Side-chain changes in a minibinder against an Acinetobacter acetyltransferase

The target was an acetyltransferase from Acinetobacter.

Target sequence: MAYFSLSFKEVTLNPEKVSRTLIRKLDGFSKHATTVKAFLIGQIGKNSLVADNPLCLQDILKEAYNAIAQAQALVGGRIVILECEDTPKLIELYERHGYKILEIAEESSLKTMYTSIIE

Starting binder sequence: HSSFFAFGMFDKESGARVVLMIVVESNENLDILEKKIEKIILDVFMKLEKKDKNILKKFAKDPEEFKKIVEKELKKEGIEVKFKVI

Computed backbone of the complex, before any changes:
Amino acid sequence: MAYFSLSFKEVTLNPEKVSRTLIRKLDGFSKHATTVKAFLIGQIGKNSLVADNPLCLQDILKEAYNAIAQAQALVGGRIVILECEDTPKLIELYERHGYKILEIAEESSLKTMYTSIIE
Amino acid sequence: HSSFFAFGMFDKESGARVVLMIVVESNENLDILEKKIEKIILDVFMKLEKKDKNILKKFAKDPEEFKKIVEKELKKEGIEVKFKVI
């Protein structure tokens, strides 16, 4: 058995590290936006607490994307984000699933990674 | 002040799944409130699963029962939300 949470929230970008071209792509309107709206998938790492249920990351993301597709019809949204530990192994894992690092203004031990819903 | 939150549970072996879509209306910090809601839902589910290993299958067949249980527990904490079950 596995679980996930989903939130729709604003994320403040790091203007020194995120290009104006990328800001415009993420915001959809302005290259000068300081925040963007994103779907945050939460609690992915805690699924390892479910003994005898060997779910892979792909199964968790599939269920989250199904929920996001329905939510997008209600609230919009251009990107999906998640937070992972800053280890090469985990970053590479999410990169294989289409995620890229998103440089945010908030200081954290976790890395924010994103993928686009809309190209 | 309103926000969208969802909580999903699934079991690959049985194919059972339940997703609660929740609209939160509050003057509180929404990040903190969403974490409280998530913890309450997970705690309720884990407690019920300890008593009945097939509880996710039962909720997949009757998601309104799961919604009612969650709503009752949220009300105990003073949290009012609107639900959409999938």
């Amino acid at each position: 058995m596995a679980y996930f949470s989903l939130s729709f929230k604003e994320v403040t970008l790091n203007p020194e590290k995120v290009s104006r071209t990328l800001i415009r792509k993420l915001d959809g309107f302005s290259k000068h936006a300081t925040t963007v709206k994103a779907f945050l998938i939460g609690q992915i790492g805690k699924n390892s607490l479910v003994a005898d249920n060997p779910l892979c990351l792909q199964d968790i993301l599939k269920e989250a994307y199904n929920a996001i597709a329905q939510a997008q019809a209600l609230v919009g949204g251009r990107i999906v984000i998640l937070e992972c530990e800053d280890t090469p192994k985990l970053i590479e894992l999410y990169e294989r699933h289409g995620y890229k690092i998103l440089e945010i203004a908030e200081e954290s031990s976790l890395k924010t990674m994103y993928t686009s819903i809309i190209e | 002040h309103s926000s969208f939150f969802a909580f999903g549970m699934f079991d690959k072996e049985s194919g059972a799944r339940v997703v609660l879509m929740i609209v939160v209306e509050s003057n509180e910090n929404l990040d903190i409130l969403e974490k409280k809601i998530e913890k309450i839902i997970l705690d309720v589910f884990m407690k019920l699963e300890k008593k009945d290993k097939n509880i996710l299958k039962k909720f997949a067949k009757d998601p309104e029962e799961f919604k009612k249980i969650v709503e009752k527990e949220l009300k105990k904490e003073g949290i009012e939300v609107k639900f959409k079950v999938i």

All structures and changes in binding described here were predicted, not measured.

The first round made the swap Phe7His in the binder's first strand, and the result was a poorer predicted binder. Phe7 had rested against the target's Tyr3, whereas histidine only grazed the target's Phe4 and Ser5, and the binder's Phe5 lost its contact with Ser5. The smaller, more polar ring was probably a weaker partner for tyrosine. The starting design remained the current lead.

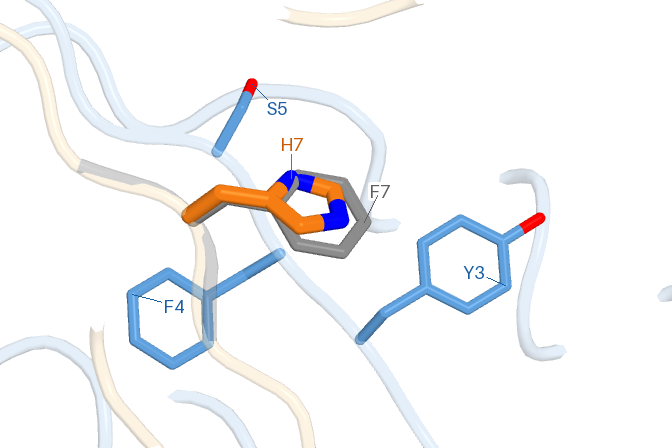
Phe7His beside target Tyr3, Phe4 and Ser5, with the old side chain gray, the new one orange and target residues blue. Dashes in these pictures mark polar contacts in a single prediction; the description keeps to bonds found in a majority of the models.

Val19Ile, in the binder's second strand, left predicted affinity essentially unchanged. Valine had brushed the target's Ala67, and isoleucine brushed Glu63 instead. The extra carbon apparently found little to grip, and the swap was not kept.

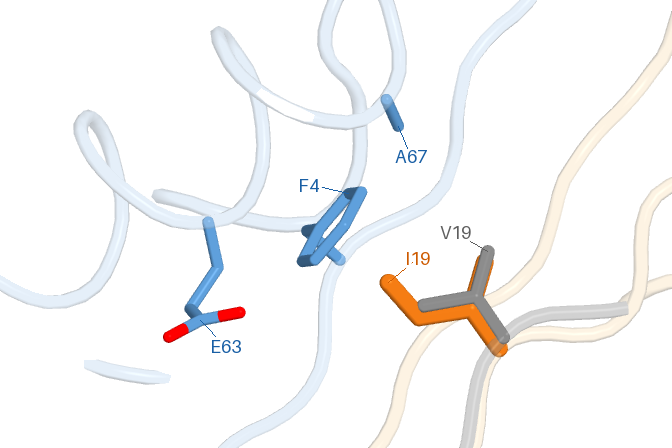
Val19Ile with target Phe4, Glu63 and Ala67.

The combination of Phe4Ile, Asp11Leu, Lys12Met and Lys84Met was computed to be unfavorable, and the complex could not be modelled reliably. The binder's Phe4 had lain against the target's Leu6 and Ala71, while its loop residue Lys12 had formed a salt bridge with the target's Asp59. Methionine cannot supply that charge, but no single swap could be blamed.

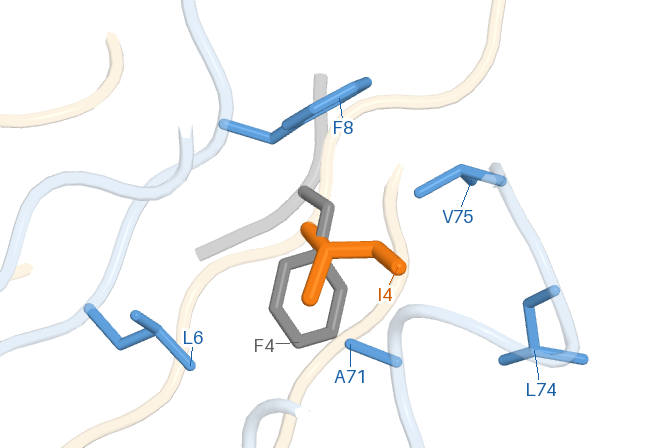
Phe4Ile with target Leu6, Phe8, Ala71, Leu74 and Val75.

Glu38Ala, Leu42Ala and Glu49Phe in the binder's first helix, with Glu65Lys in its third, were together expected to reduce affinity. Ala38 gave up hydrogen bonds to the target's Ser5 and Gln43, Ala42 still touched the target's Tyr3, and Phe49 settled against its Met1. Position 65 stayed clear of the interface. The binder's Phe4 and Phe5 also lost their packing, so the cost may have arisen partly away from the swapped sites.

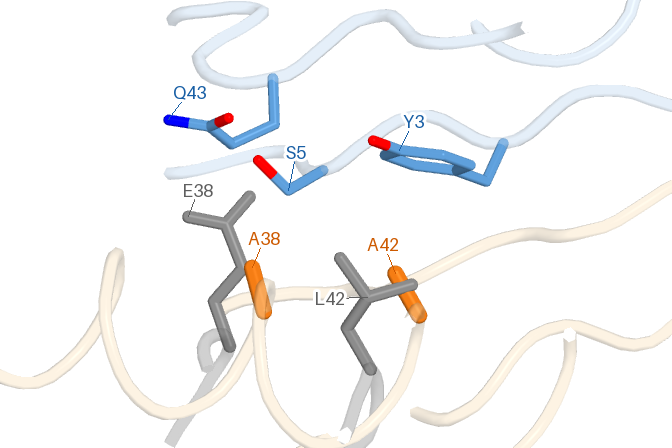
Glu38Ala and Leu42Ala with target Tyr3, Ser5 and Gln43.

A round combining Phe4Lys, Phe5Tyr, Lys12Tyr and Glu49Leu gave a much poorer predicted binder, with no trustworthy placement on the target. It put a charge where the binder's Phe4 had met the nonpolar Leu6 and Ala71 of the target, and it removed the charge that had paired with the target's Asp59. Either could plausibly have contributed.

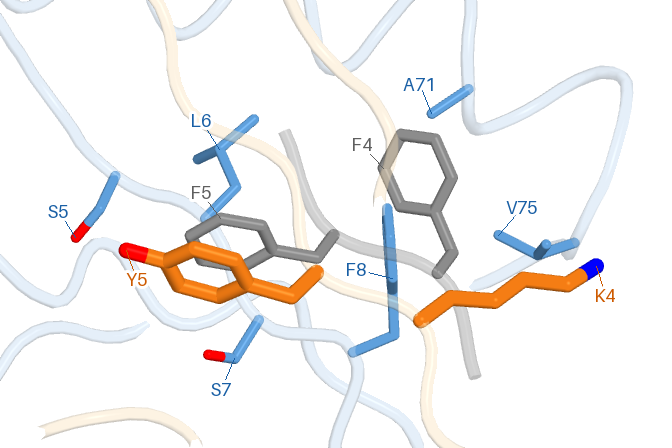
Phe4Lys and Phe5Tyr with target Ser5, Leu6, Ser7, Phe8, Ala71 and Val75.

Next came Ala6Tyr, Phe10Met, Asp11Leu and Lys12His, which were computed to be unfavorable and left the binding mode uncertain. In the current lead, the binder's Ala6 and Phe10 made backbone hydrogen bonds to the target's Leu6 and Ala2, pairing strand with strand. The Phe10 ring also lay among the target's Ala2, Asp59, Ile60 and Glu63. Changing side chains at both anchors, along with the salt-bridging lysine, may have unsettled that arrangement.

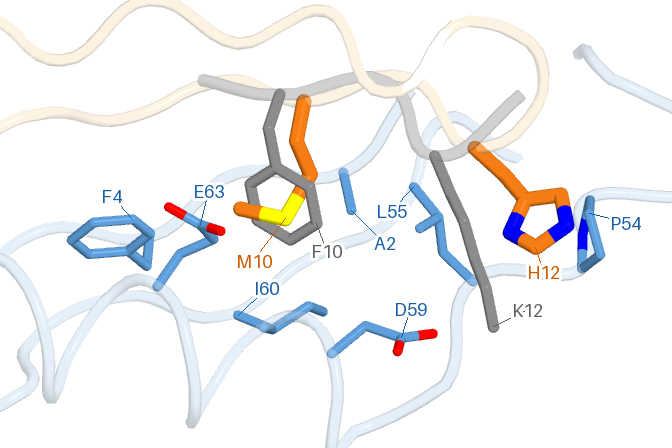
Phe10Met and Lys12His with target Ala2, Phe4, Pro54, Leu55, Asp59, Ile60 and Glu63.

Leu56His, in the binder's second helix, was computed to be neutral. Histidine made fuller contact with the target's Met1 than leucine had. Elsewhere gains came with losses, as the binder's Met21 moved from the target's Ala67 and Gln70 to Ala71. The swap was set aside.

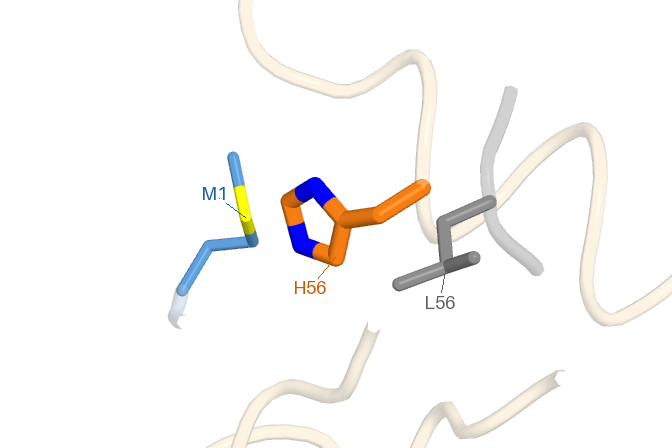
Leu56His with target Met1.

Together, Phe5Ile, Phe7Tyr, Phe10Leu and Glu34Leu were expected to reduce affinity. Leu10 kept the backbone hydrogen bond, but its side chain met only the target's Glu63, losing Ala2, Asp59 and Ile60. Tyr7 lay against the target's Ser5 instead of Tyr3, while Ile5 and Leu34 made only glancing contacts. Thinner packing along the binder's first strand was a likely cause.

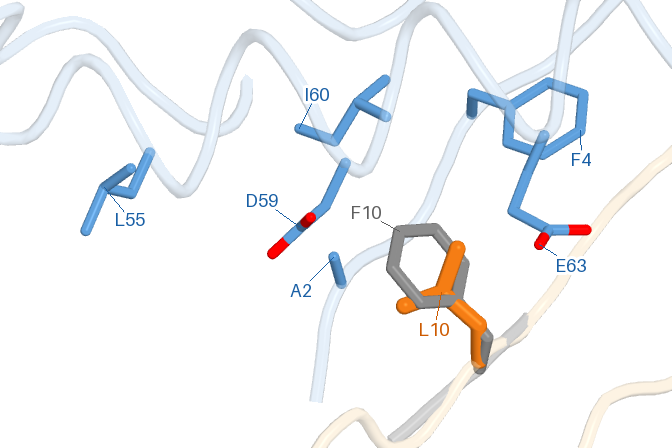
Phe10Leu with target Ala2, Phe4, Leu55, Asp59, Ile60 and Glu63.

Ala6Phe, Gly8Val, Phe10Trp and Met21His also produced a poorer predicted binder. The backbone hydrogen bonds at these strand positions survived, and Val8 added packing against the target's Phe4. However, Trp10 missed the target's Ile60, His21 lost methionine's hold on the target's Ala67 and Gln70, and the binder's Phe4 came away from Leu6 and Ala71. Added bulk seemed to displace contacts as readily as it created them.

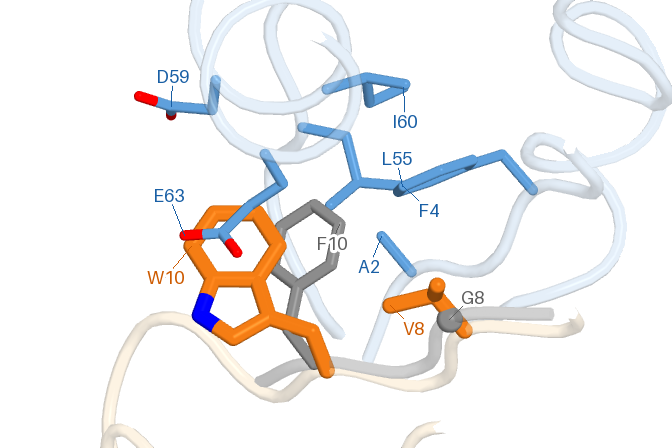
Phe10Trp and Gly8Val with target Ala2, Phe4, Leu55, Asp59, Ile60 and Glu63.

On its own, Phe10Tyr was computed to be unfavorable. Tyrosine preserved the backbone hydrogen bond and still met the target's Asp59 and Glu63, but lost packing against Ala2 and Ile60. Since the side chains differ only by a hydroxyl, the site appeared to need a ring with a nonpolar tip. Like leucine and tryptophan, tyrosine failed to engage Ile60.

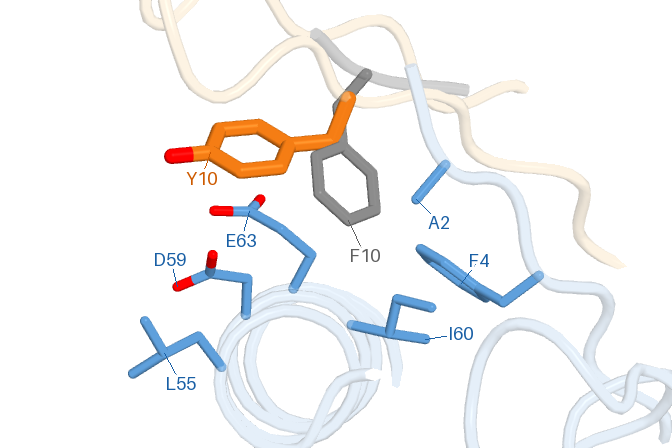
Phe10Tyr with target Ala2, Phe4, Leu55, Asp59, Ile60 and Glu63.

Phe10Arg, likewise tested alone, was expected to reduce affinity, and no dependable complex emerged. The target's Asp59 and Glu63 might have seemed natural partners for arginine. The result suggested instead that this position relied on the shape and nonpolar surface of phenylalanine, despite its acidic neighbors.

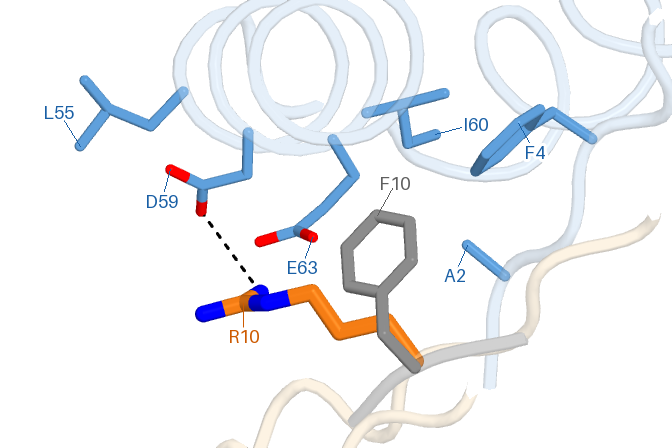
Phe10Arg with target Ala2, Phe4, Leu55, Asp59, Ile60 and Glu63.

The swaps Ser3Asn, Ala6Leu, Glu34Lys and Met46Leu yielded a poorer predicted binder. Leu6 reproduced alanine's contacts with the target's Leu6, Lys34 hydrogen-bonded to the target's Ser7, and positions 3 and 46 contributed little. The binder's Phe4 slid from the target's Leu6 and Ala71 to Val75. Its loss of both partners had also accompanied Ala6Phe, hinting that bulk at position 6 crowded it, though neither swap was isolated.

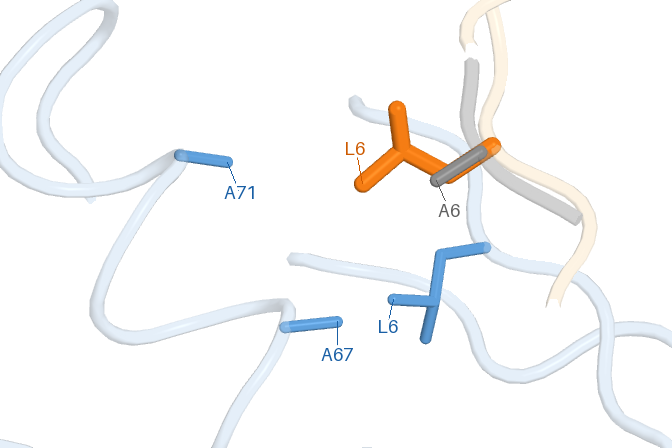
Ala6Leu with target Leu6, Ala67 and Ala71.

Glu34Asp, in the binder's first helix, made no appreciable difference to predicted affinity. The shorter acid formed a hydrogen bond with the target's Ser7, which glutamate had only skimmed. Such a bond may do little more than replace one to water. The starting design was still the current lead.

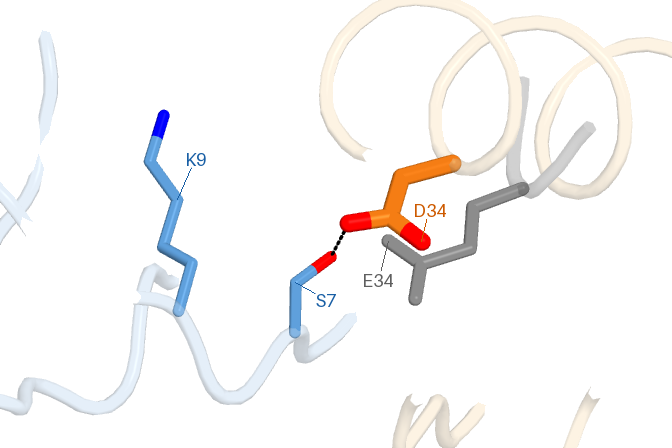
Glu34Asp with target Ser7 and Lys9.

Made together, Ala6Val, Phe7Leu, Asp31Asn and Glu38Lys were computed to be unfavorable. Val6 added no new partner, Leu7 lost the target's Tyr3, and Asn31 gave up a salt bridge with the target's Lys9. Lys38 lay against the target's Ser5 without glutamate's hydrogen bonds. The lost aromatic contact and ion pair were both plausible costs.

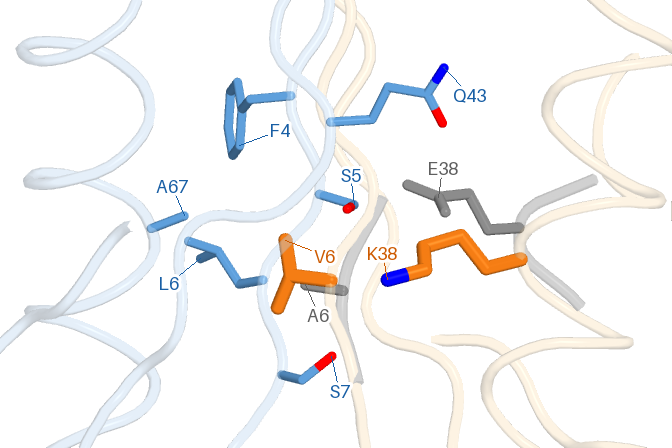
Ala6Val and Glu38Lys with target Phe4, Ser5, Leu6, Ser7, Gln43 and Ala67.

Predicted affinity fell with Phe4Asn, Phe5Met, Lys12Gln and Arg17Lys. Asn4 touched the target's Phe8 but lost the backbone hydrogen bond to it, along with the packing against Leu6 and Ala71. Met5 made only slight contact. Gln12 replaced the salt bridge to the target's Asp59 with a hydrogen bond, whereas Lys17 kept the bridge to its Glu63. Polarity at position 4 and lost charge at position 12 were again suspects.

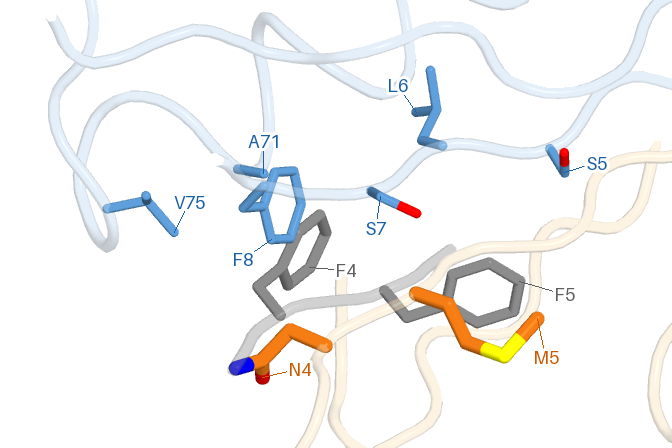
Phe4Asn and Phe5Met with target Ser5, Leu6, Ser7, Phe8, Ala71 and Val75.

Glu38Ala, this time alone, was expected to enhance affinity, and the variant became the current lead. Alanine lost the hydrogen bonds to the target's Ser5 and Gln43, yet the binder's Phe7 gained contact with Ser5 and its Leu30 with the target's Lys9. The binder's Phe4 traded the target's Leu6 for Val75. Removing a long, charged side chain may have let the surfaces settle together at a lower cost in displaced water. The earlier set containing this swap had therefore probably suffered from its other members.

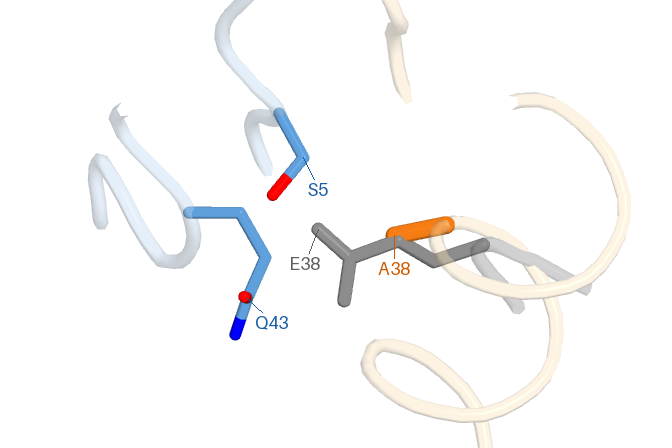
Glu38Ala with target Ser5 and Gln43.

Adding Met9Phe, Leu30Phe, Leu42Ala and Ala60Ser to the current lead was computed to be unfavorable. Phe9 met the target's Tyr3 in place of Met1, and Phe30 touched the target's Ser7 as well as Lys9. Ala42 lost Tyr3, Ser60 stayed away from the target, and the binder's Glu34 lost a hydrogen bond it now made to Ser7. Leu42Ala had appeared in both unfavorable sets that carried Ala38, which cast suspicion on it without proving it responsible.

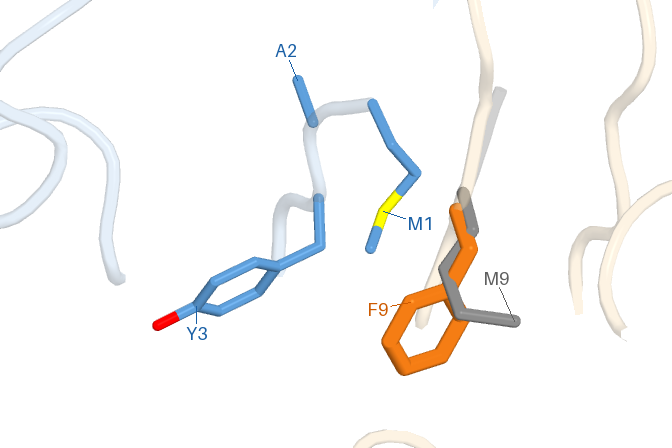
Met9Phe with target Met1, Ala2 and Tyr3.

Phe7His, retried alongside Ala38, gave a poorer predicted binder than the current lead. Phenylalanine had spanned the target's Tyr3, Phe4 and Ser5, but histidine retained only Ser5, and the binder's Glu34 again let go of the target's Ser7. The same outcome in both backgrounds supported a preference for the larger, nonpolar ring.

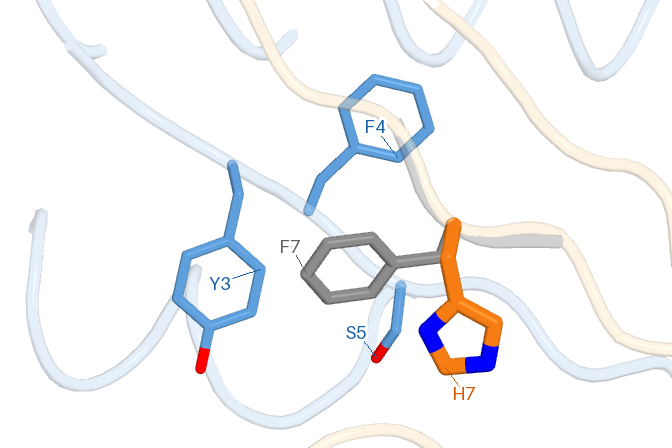
Phe7His with target Tyr3, Phe4 and Ser5.

Ser2Pro, Phe4Leu, Ile22Val and Ile32Lys were jointly expected to enhance affinity, and they were carried forward. Pro2, in the binder's opening loop, reached the target's Val75 where serine had made no lasting contact. Leu4 lost the packing and backbone hydrogen bond with the target's Phe8, but kept Ala71 and Val75 and added Leu6 and Ser7. The binder's His1 also gained the target's Glu10, while Val22 and Lys32 lay outside the interface. A better nonpolar fit at this end of the strand was a reasonable explanation, although no swap was tested separately.

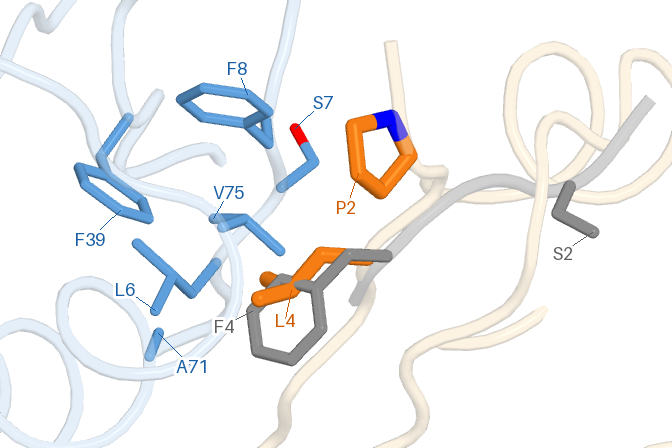
Phe4Leu and Ser2Pro with target Leu6, Ser7, Phe8, Phe39, Ala71 and Val75.

The best design overall thus carried Ser2Pro, Phe4Leu, Ile22Val, Ile32Lys and Glu38Ala. It was a far better predicted binder than the starting design, and its interface was modelled with confidence.

Final binder sequence: HPSLFAFGMFDKESGARVVLMVVVESNENLDKLEKKIAKIILDVFMKLEKKDKNILKKFAKDPEEFKKIVEKELKKEGIEVKFKVI

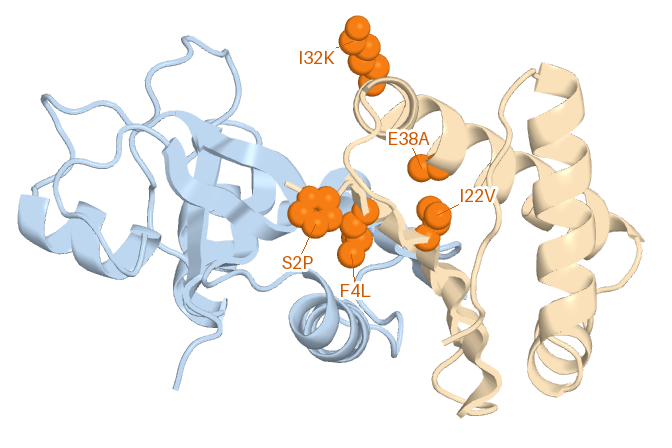
The whole final complex, with the target pale blue, the binder pale orange and side chains that differ from the start as orange spheres.

For this target, the predictions favored a binder strand paired with the target's first strand through backbone hydrogen bonds at binder positions 6, 8 and 10. Single swaps supported phenylalanine at position 10, reaching the target's Ala2 and Ile60, and at position 7, against its Tyr3. They also favored alanine over glutamate at position 38, facing the target's Ser5 and Gln43.

Less directly, the predictions favored small residues at binder positions 6 and 8, a nonpolar leucine at 4 against the target's Leu6, Ala71 and Val75, and proline at 2 beside Val75. The favored designs kept Leu42 against the target's Tyr3, and the positive charges of Lys12 and Arg17 opposite its Asp59 and Glu63. The changes to avoid, on these predictions, were polar side chains at positions 4, 7 and 10, extra bulk at 6, and loss of the charge at 12. An added hydrogen bond or peripheral contact was not in itself enough to improve predicted binding.